# Mutating a nanobody against a Bacteroidota HPt domain-containing protein

The target, an HPt domain-containing protein from Bacteroidota: MEYTIFKPEYLLSISGGDREIMAEIAGIFGNQVPEFLTGMKNLLKEEKYPELGLLAHKAKGSVTVLGMDETAKMLKEFELLAKGGEQKERYEGFIAVFEADSARVMEEVNDYLGKNI

The starting nanobody, numbered sequentially along its chain: QVQLQESGGGLVQAGDSLRLSCTTSGSISRILAMGWFRQAPGEEREFGASIYRNGNAFYADSVKGRFTISRDNAKNTVYLQMNSLKAEDTAVYYCAARVLGPDFDIFIKTYWGQGTQVTVSS

Co-folded model of the target and the binder:
């Protein structure tokens, strides 16, 4: 499987190549995604933009662990715009990209751990 | 929170051996790796050795072949066996732990011990 989003270098460095640690971290990320998405959608609906920016900041930290560099750049932009209450029409789009990238990266990580264990 | 306590430092002669210990306590279940760093006077803290949960060990070139890192999981203790000590090994040695955060947030935090002095006289 070709990896377009997942980059294993950071995960390898923090795990020392320990497969069980890598699987644990991937599992934590997979559990976080629904919570991030639900939280982002609720905060957007409630017009709580500074809190939405904070949640985007947290999501950025999580995607960085899996080397999702382009997703992290997008989430940084989202964080800054939401903290300022600016360009609100783009917020649904940012959430949709985060959702799609997270689903794709979980497929890539699972393939990686299945082959490289 | 993770607490680290170093012991085993002291004054020794060049060529001697010394074993450092680092005992961990607190929220230790999420420790990914343990390691030793050292800082000589006027210098930056530098990597010495590390050991990961799977037992993989890594060493700085300056200590490779002379230092051995090991772990006793039952005692939550990491050891640094230092052989063939040289004057340039004189430093404060710090134990470090890399810890995965306690919540569902994925973040990595490093905890440090207070340090133990190793002095190697020529």
């Amino acid at each position: 499987m070709e990896y377009t989003i997942f980059k294993p270098e950071y995960l390898l460095s923090i795990s020392g190549g320990d497969r069980e640690i890598m699987a644990e971290i991937a599992g934590i990320f997979g559990n976080q995604v629904p919570e991030f998405l639900t939280g982002m959608k609720n905060l957007l609906k409630e017009e709580k933009y500074p809190e939405l920016g904070l949640l985007a900041h947290k999501a950025k930290g999580s995607v960085t662990v899996l080397g999702m560099d382009e997703t992290a750049k997008m989430l940084k932009e989202f964080e800054l715009l939401a903290k300022g209450g600016e360009q609100k029409e783009r917020y649904e789009g940012f959430i949709a990209v985060f959702e799609a990238d997270s689903a794709r990266v979980m497929e890539e990580v699972n393939d990686y751990l299945g082959k490289n264990i | 929170q993770v607490q680290l306590q170093e012991s085993g430092g002291g004054l020794v002669q060049a060529g001697d051996s010394l074993r450092l210990s680092c005992t961990t306590s607190g929220s230790i279940s999420r420790i990914l790796a343990m390691g030793w760093f050292r800082q000589a006077p006027g210098e930056e803290r530098e990597f010495g050795a590390s050991i990961y949960r799977n037992g993989n060990a890594f060493y700085a070139d300056s200590v490779k072949g002379r230092f051995t890192i090991s772990r006793d999981n039952a005692k939550n203790t990491v050891y640094l066996q230092m052989n063939s000590l040289k004057a340039e090994d004189t430093a404060v040695y710090y134990c470090a732990a890399r810890v995965l955060g306690p919540d569902f947030d994925i973040f990595i935090k490093t905890y440090w011990g207070q340090g133990t002095q190793v002095t190697v006289s020529s």

All structures and binding effects here are computed, not measured.

## CDR2 and the CDR3 tip

Arg53His, Asn54His, Arg98Leu and Phe104Val together are predicted to be unfavorable for binding. The original Arg53 forms a salt bridge with target Glu24, which a short, mostly neutral histidine would struggle to keep. The mutant has no reliable pose to confirm this.

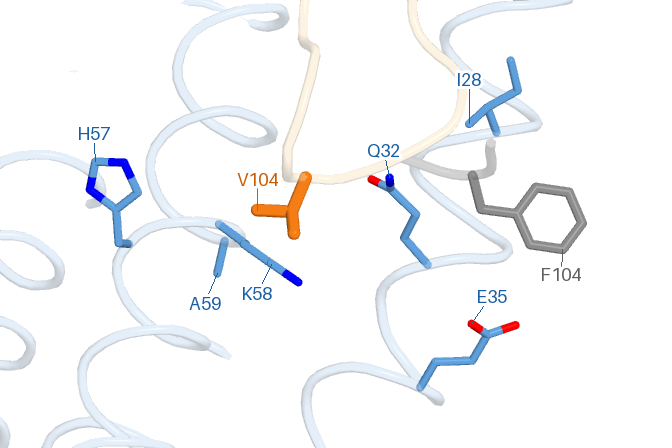
Phe104Val near target Ile28 and Gln32, overlaid on the earlier pose, with the old side chain gray, the new one orange and target residues blue. Only one of the repeated predictions is pictured each time, with dashes for its possible hydrogen bonds; the description keeps to bonds found in a majority of the models.

Predicted binding after Tyr52Gln and Arg53Ile is worse than the working design's. Tyr52 hydrogen-bonds to the backbone of target Ser13 and rests on Ser15 and Gly16. Losing its ring or the neighboring arginine's charge could be responsible.

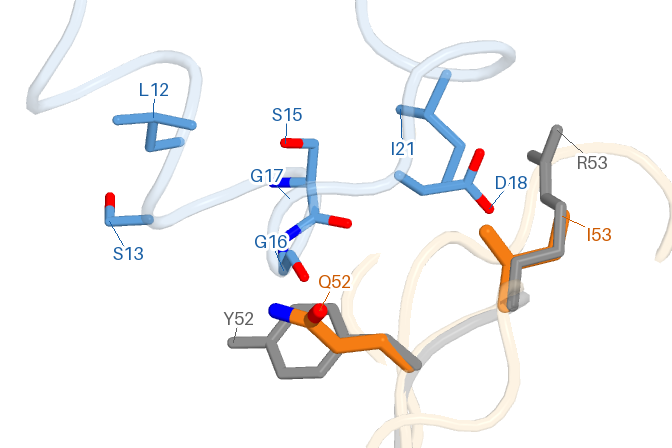
Tyr52Gln and Arg53Ile on the earlier pose, near target Ser13, Gly16 and Ile21.

With Phe104Leu and Ile106Ala, the binder ends up binding better in the model, and both are kept. Phe104 offered just a backbone hydrogen bond to target Gln32. Leu104 nestles against target Ile28, Phe29, Gln32, Phe36 and Ser62, while Ala106 gives up the isoleucine's packing on much of that patch. CDR3 seems to trade one hydrophobic anchor for another, and its Asp105 and Phe107 now reach target Lys58 and Ile25, respectively.

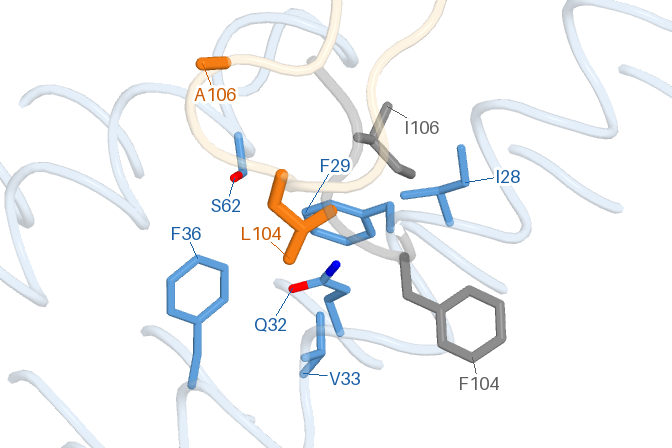
Phe104Leu and Ile106Ala near target Ile28, Phe29 and Phe36, with the old binder overlaid on the new pose.

## Around the target's Gly16 loop and Ile28

The predicted affinity of the Asn54Gly, Arg98Phe mutant sinks below the working design's. Asn54 lies against target Asp18 and hydrogen-bonds to it through the backbone, whereas Arg98 only grazes target Ser13 and Ile14. Glycine may loosen that CDR2 turn.

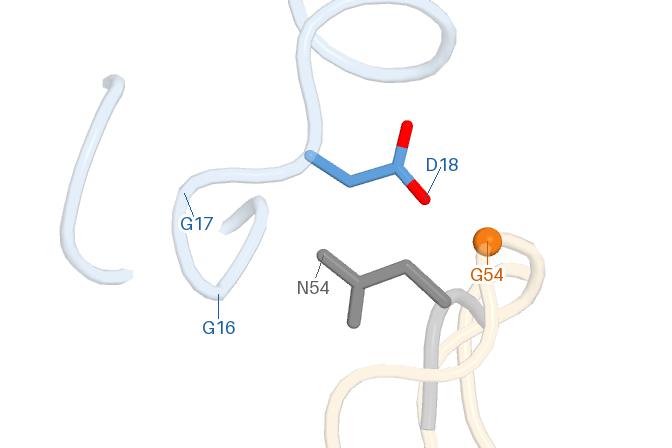
Asn54Gly beside target Gly16, Gly17 and Asp18.

Swapped into the working design, Tyr52Lys and Leu100Val sharply impair predicted binding. Leu100 leans on target Glu24 and Ile28, which a shorter valine may not reach, and lysine brings a charge to the tyrosine's uncharged contact site.

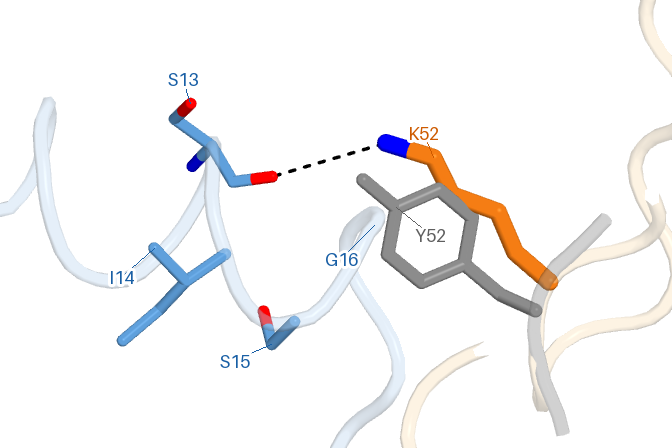
Tyr52Lys beside target Ser13, Ser15 and Gly16.

The Leu100Asn, Asp105Asn mutant is expected to be a far weaker binder. It puts a polar amide where leucine covered target Ile28 and removes the negative charge next to target Lys58. Either could hurt.

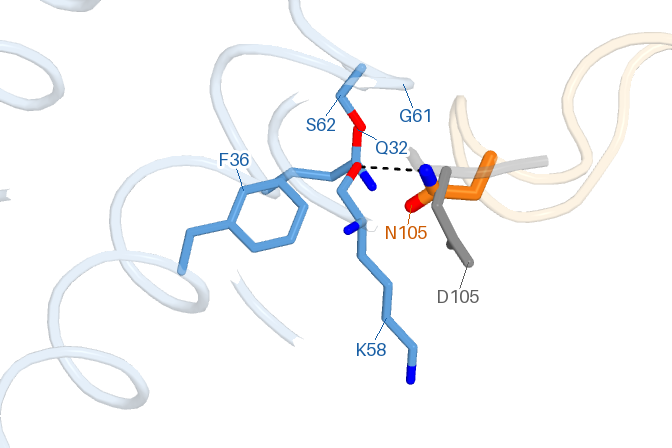
Asp105Asn near target Lys58, Gly61 and Ser62.

Leu32Gly, Tyr52Leu and Asn54Phe are computed to be strongly unfavorable. Glycine has no side chain to replace Leu32's packing on target Ile21, and both CDR2 residues lose polar groups beside the target loop. No dependable pose emerges.

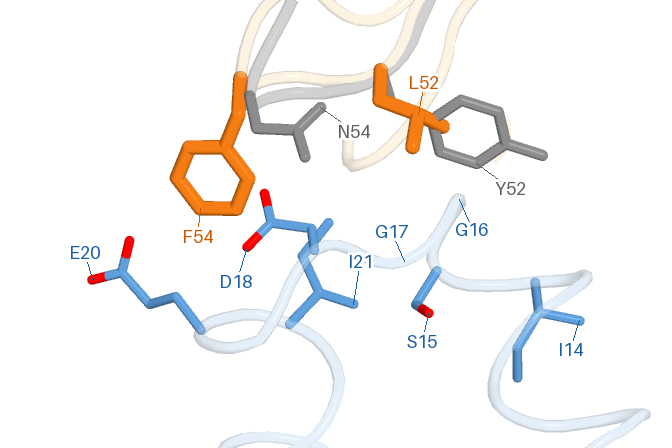
Tyr52Leu and Asn54Phe on the earlier pose, near target Gly16, Asp18 and Ile21.

After Asn54Asp, Phe58Leu, Leu100Asp and Asp105Lys, modelled binding is worse than the working design's. Charge repulsion is plausible, since Asp54, Asp100 and Lys105 would face target Asp18, Glu24 and Lys58, respectively. The ring that touched target Gly16 also goes.

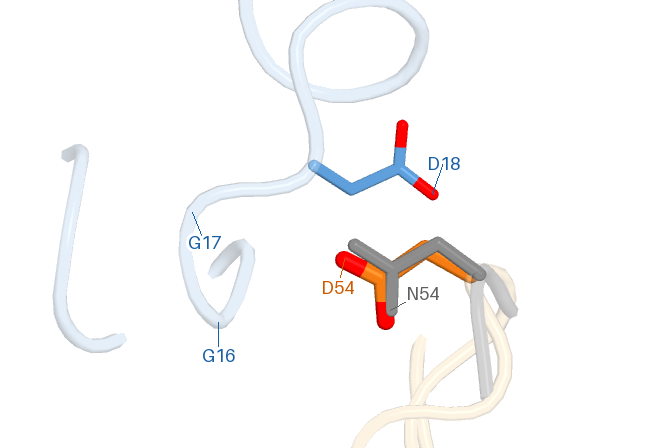
Asn54Asp on the earlier pose, beside target Gly17 and Asp18.

As for Asn54Tyr with Leu100Lys, the binder is predicted to end up binding far worse. Lysine might pair with target Glu24 but would also bring charge against Ile28, while tyrosine adds bulk beside target Asp18.

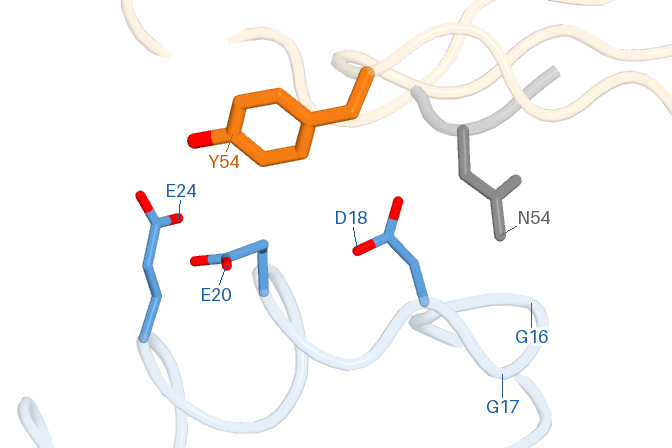
Asn54Tyr near target Asp18, Glu20 and Glu24.

With Arg30Tyr, Asn54Asp, Leu100Ile and Asp105His, computed affinity falls far below the working design's. Arg30 by now only brushes target Glu24 and Ile28, and isoleucine keeps position 100 hydrophobic. I would suspect the altered charges facing target Asp18 and Lys58, though leucine's shape may matter too.

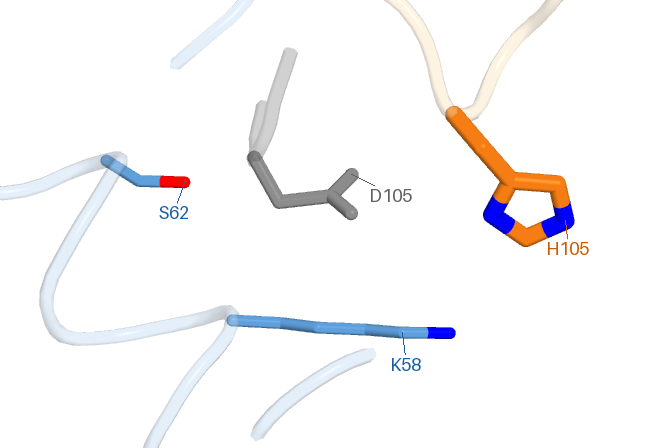
Asp105His on the earlier pose, near target Lys58 and Ser62.

## CDR3 against the target helices

Introducing Leu104Tyr, Asp105Ile and Ile108Phe impairs predicted binding. Larger rings may not fit where Leu104 meets target Phe29 and Phe36 or where Ile108 meets target Ile14. The acid beside target Lys58 is removed as well.

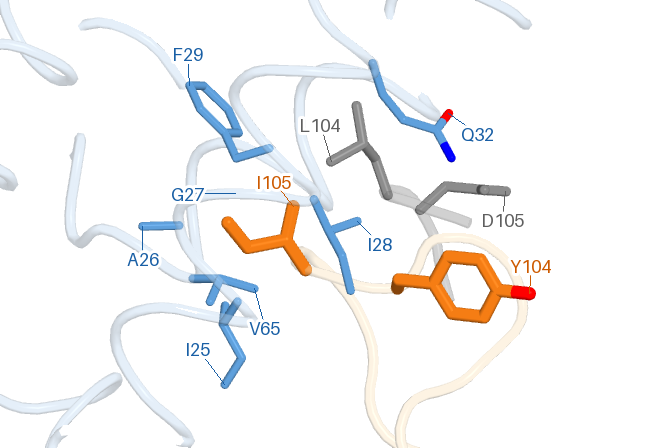
Leu104Tyr and Asp105Ile on the earlier pose, near target Ile28, Phe29 and Gln32.

The Phe58Tyr, Gly101Arg, Asp105Glu mutant is a stronger binder in the model and becomes the working design. The new residues explain little: Tyr58 only skims target Gly16, Arg101 has no lasting contact, and Glu105 rests on target Gly61 instead of Lys58. The gain may be indirect, as Arg98 now hydrogen-bonds to the target Ser13 backbone, Pro102 meets target Ile28, and Leu100 moves to target Ile25.

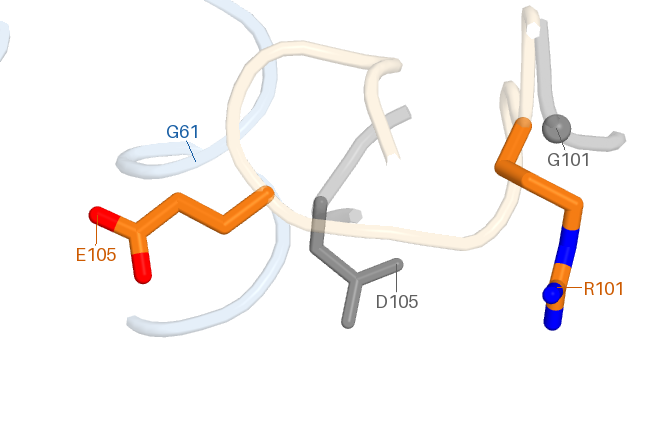
Asp105Glu and Gly101Arg with target Gly61, the old binder overlaid on the new pose.

## The face toward target Ser13 to Asp18

Tyr52Trp, Asn54Ser, Tyr58His and Phe107Gly are predicted to be very unfavorable. Phe107 spans target Ile25, Ile28, Gln32, Ser62 and Val65, so glycine probably leaves a hydrophobic gap. Tryptophan may also crowd the target loop.

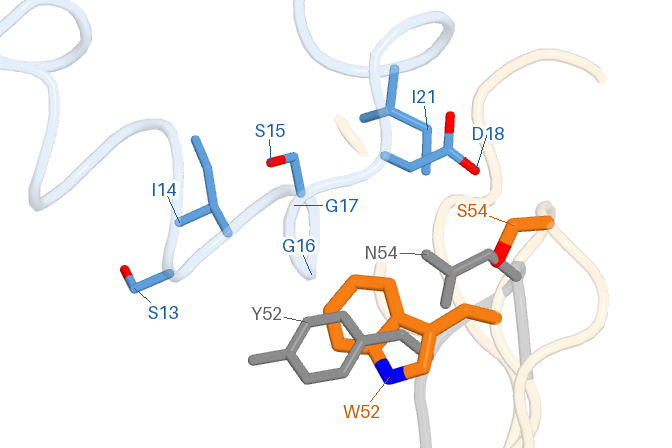
Tyr52Trp and Asn54Ser near target Ser15, Gly16 and Asp18.

Expected binding after Tyr52His, Arg98His and Leu100Tyr is far poorer than the working design's. Both original residues at 52 and 98 hydrogen-bond to the target Ser13 backbone, which shorter histidines might miss. Tyrosine also enlarges the residue against target Ile25.

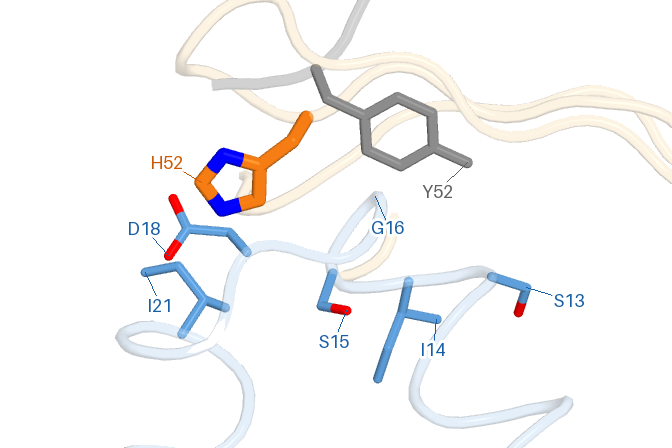
Tyr52His beside target Ser13, Ser15 and Gly16.

With Leu32Val and Tyr52Gly, the binder ends up with better predicted binding, and both carry forward. Val32 still touches target Ile21, while Gly52 gives up the tyrosine's hydrogen bond and makes only glancing contact. The pose shifts: binder Ala33 reaches target Ser15, framework Phe47 meets target Ser13, and Ser50 hydrogen-bonds to the target Leu12 backbone. Removing the side chain may let this face settle closer, which the larger replacements at 52 would not allow, though Val32 could contribute.

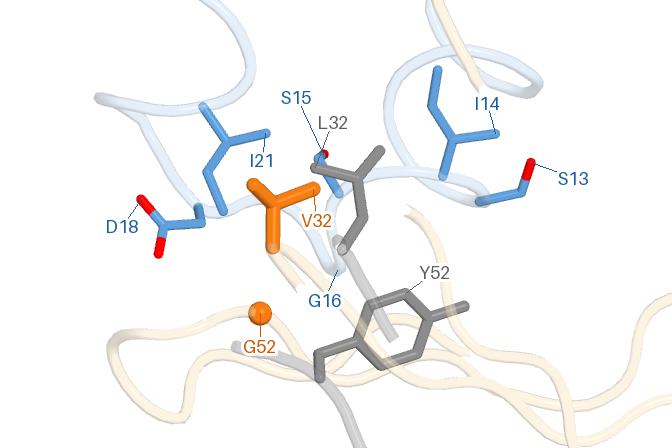
Tyr52Gly and Leu32Val near target Ser15, Gly16 and Ile21.

The affinity of the Ala33Leu, Tyr58Asn, Glu105Ser, Ile108Leu mutant is predicted to drop far below the working design's. Leucine may be too big for Ala33's place against target Ser15, and asparagine lacks the ring that now covers target Leu12, Ser13 and Gly16. The CDR3 changes could also disturb contacts with target Ser62 and Ile14.

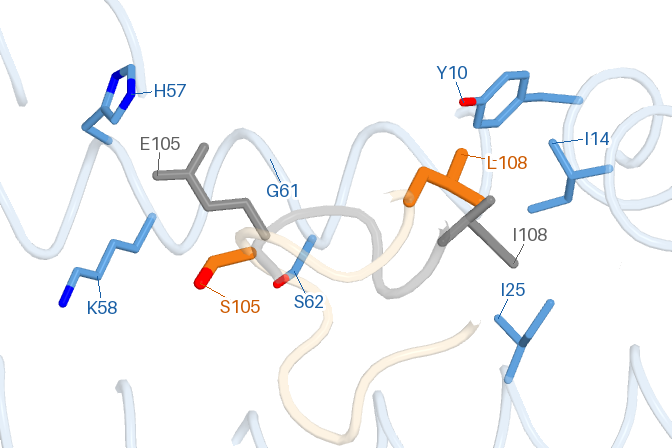
Glu105Ser and Ile108Leu near target Ile14, Gly61 and Ser62.

## The CDR2 turn and the CDR3 base

Swapped in together, Asn54Arg, Arg98His, Glu105Asp and Phe107Leu leave predicted binding essentially unchanged and are not kept. Arg54 forms salt bridges with target Asp18 and Glu20, His98 keeps the contact with target Ile14, and Asp105 touches target Lys58. However, Leu107 holds target Ile28, Phe29 and Val65 without reaching Gln32 or Ser62, and binder Asn56 loses its hydrogen bonds to the loop. Gains and losses may cancel.

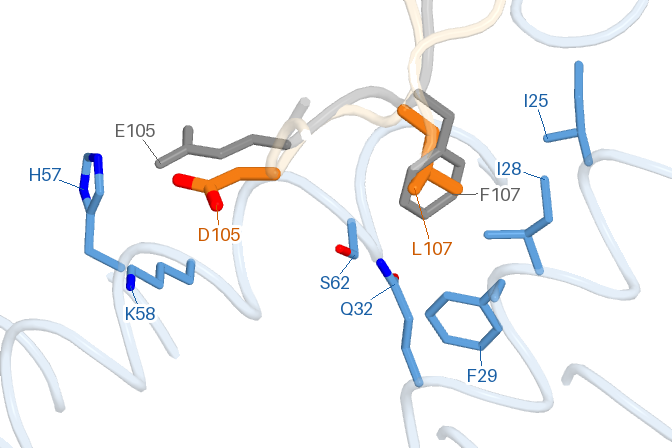
Phe107Leu and Glu105Asp near target Ile28, Phe29, Lys58 and Ser62.

The Ala33Ser, Asn56Ser, Ala57Thr, Arg98Phe mutant is computed to be a stronger binder and is adopted. Ser33 stays against target Ser15 and adds a hydrogen bond to the Ile14 backbone. Ser56 still touches target Gly17 but lacks the asparagine's hydrogen bonds, and Thr57 retains backbone pairing with target Gly16. Phe98 replaces arginine against target Ile14, a sensible hydrophobic match. It lost earlier alongside Asn54Gly, so its partners or the shifted pose probably matter.

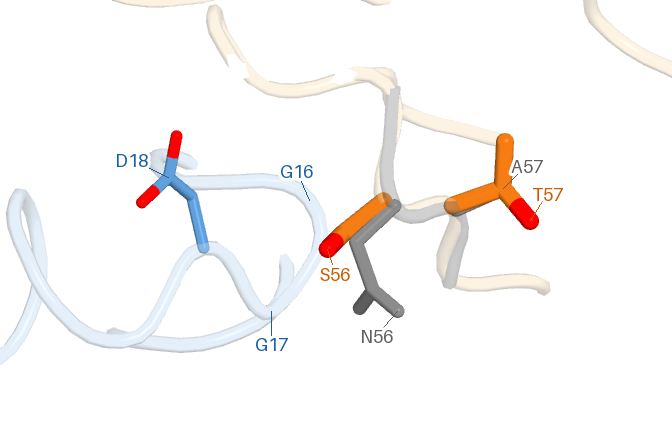
Asn56Ser and Ala57Thr beside target Gly16, Gly17 and Asp18.

## What this target wants

That last mutant is the best overall, with a confidently modelled interface and far better predicted binding than the start: QVQLQESGGGLVQAGDSLRLSCTTSGSISRIVSMGWFRQAPGEEREFGASIGRNGSTYYADSVKGRFTISRDNAKNTVYLQMNSLKAEDTAVYYCAAFVLRPDLEAFIKTYWGQGTQVTVSS

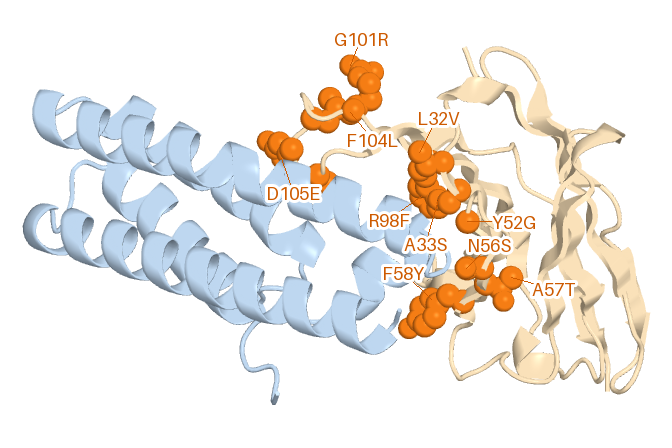
The final complex, with the target pale blue, the binder pale orange and side chains that differ from the start as orange spheres.

Every mutant combines several mutations, so single-position preferences are inferences.

Along target Leu12 to Asp18, the predictions favor small binder residues and hydrogen bonds to the target's backbone: Gly52 for room, Ser33 and Ser50 for their hydroxyls, and main-chain pairing at 57. Around them, Phe47 and Tyr58 supply aromatic packing and Val32 covers target Ile21. Asn54 suits target Asp18, and arginine is the only replacement seen there without a predicted loss.

On the helices, the predictions favor hydrophobic side chains. Leu100 and Pro102 cover target Ile28, Phe107 extends across target Phe29 and Val65, and Phe98 and Ile108 meet target Ile14. Position 105, whose backbone bonds to target Ser62, fares best with glutamate or aspartate.

The models argue against bulk at 33, substituting another sizeable side chain at 52, an acid at 54, losing the acid at 105 and stripping 107 to glycine. Leu100 is also best left alone, since every mutant that replaces it is predicted to bind worse.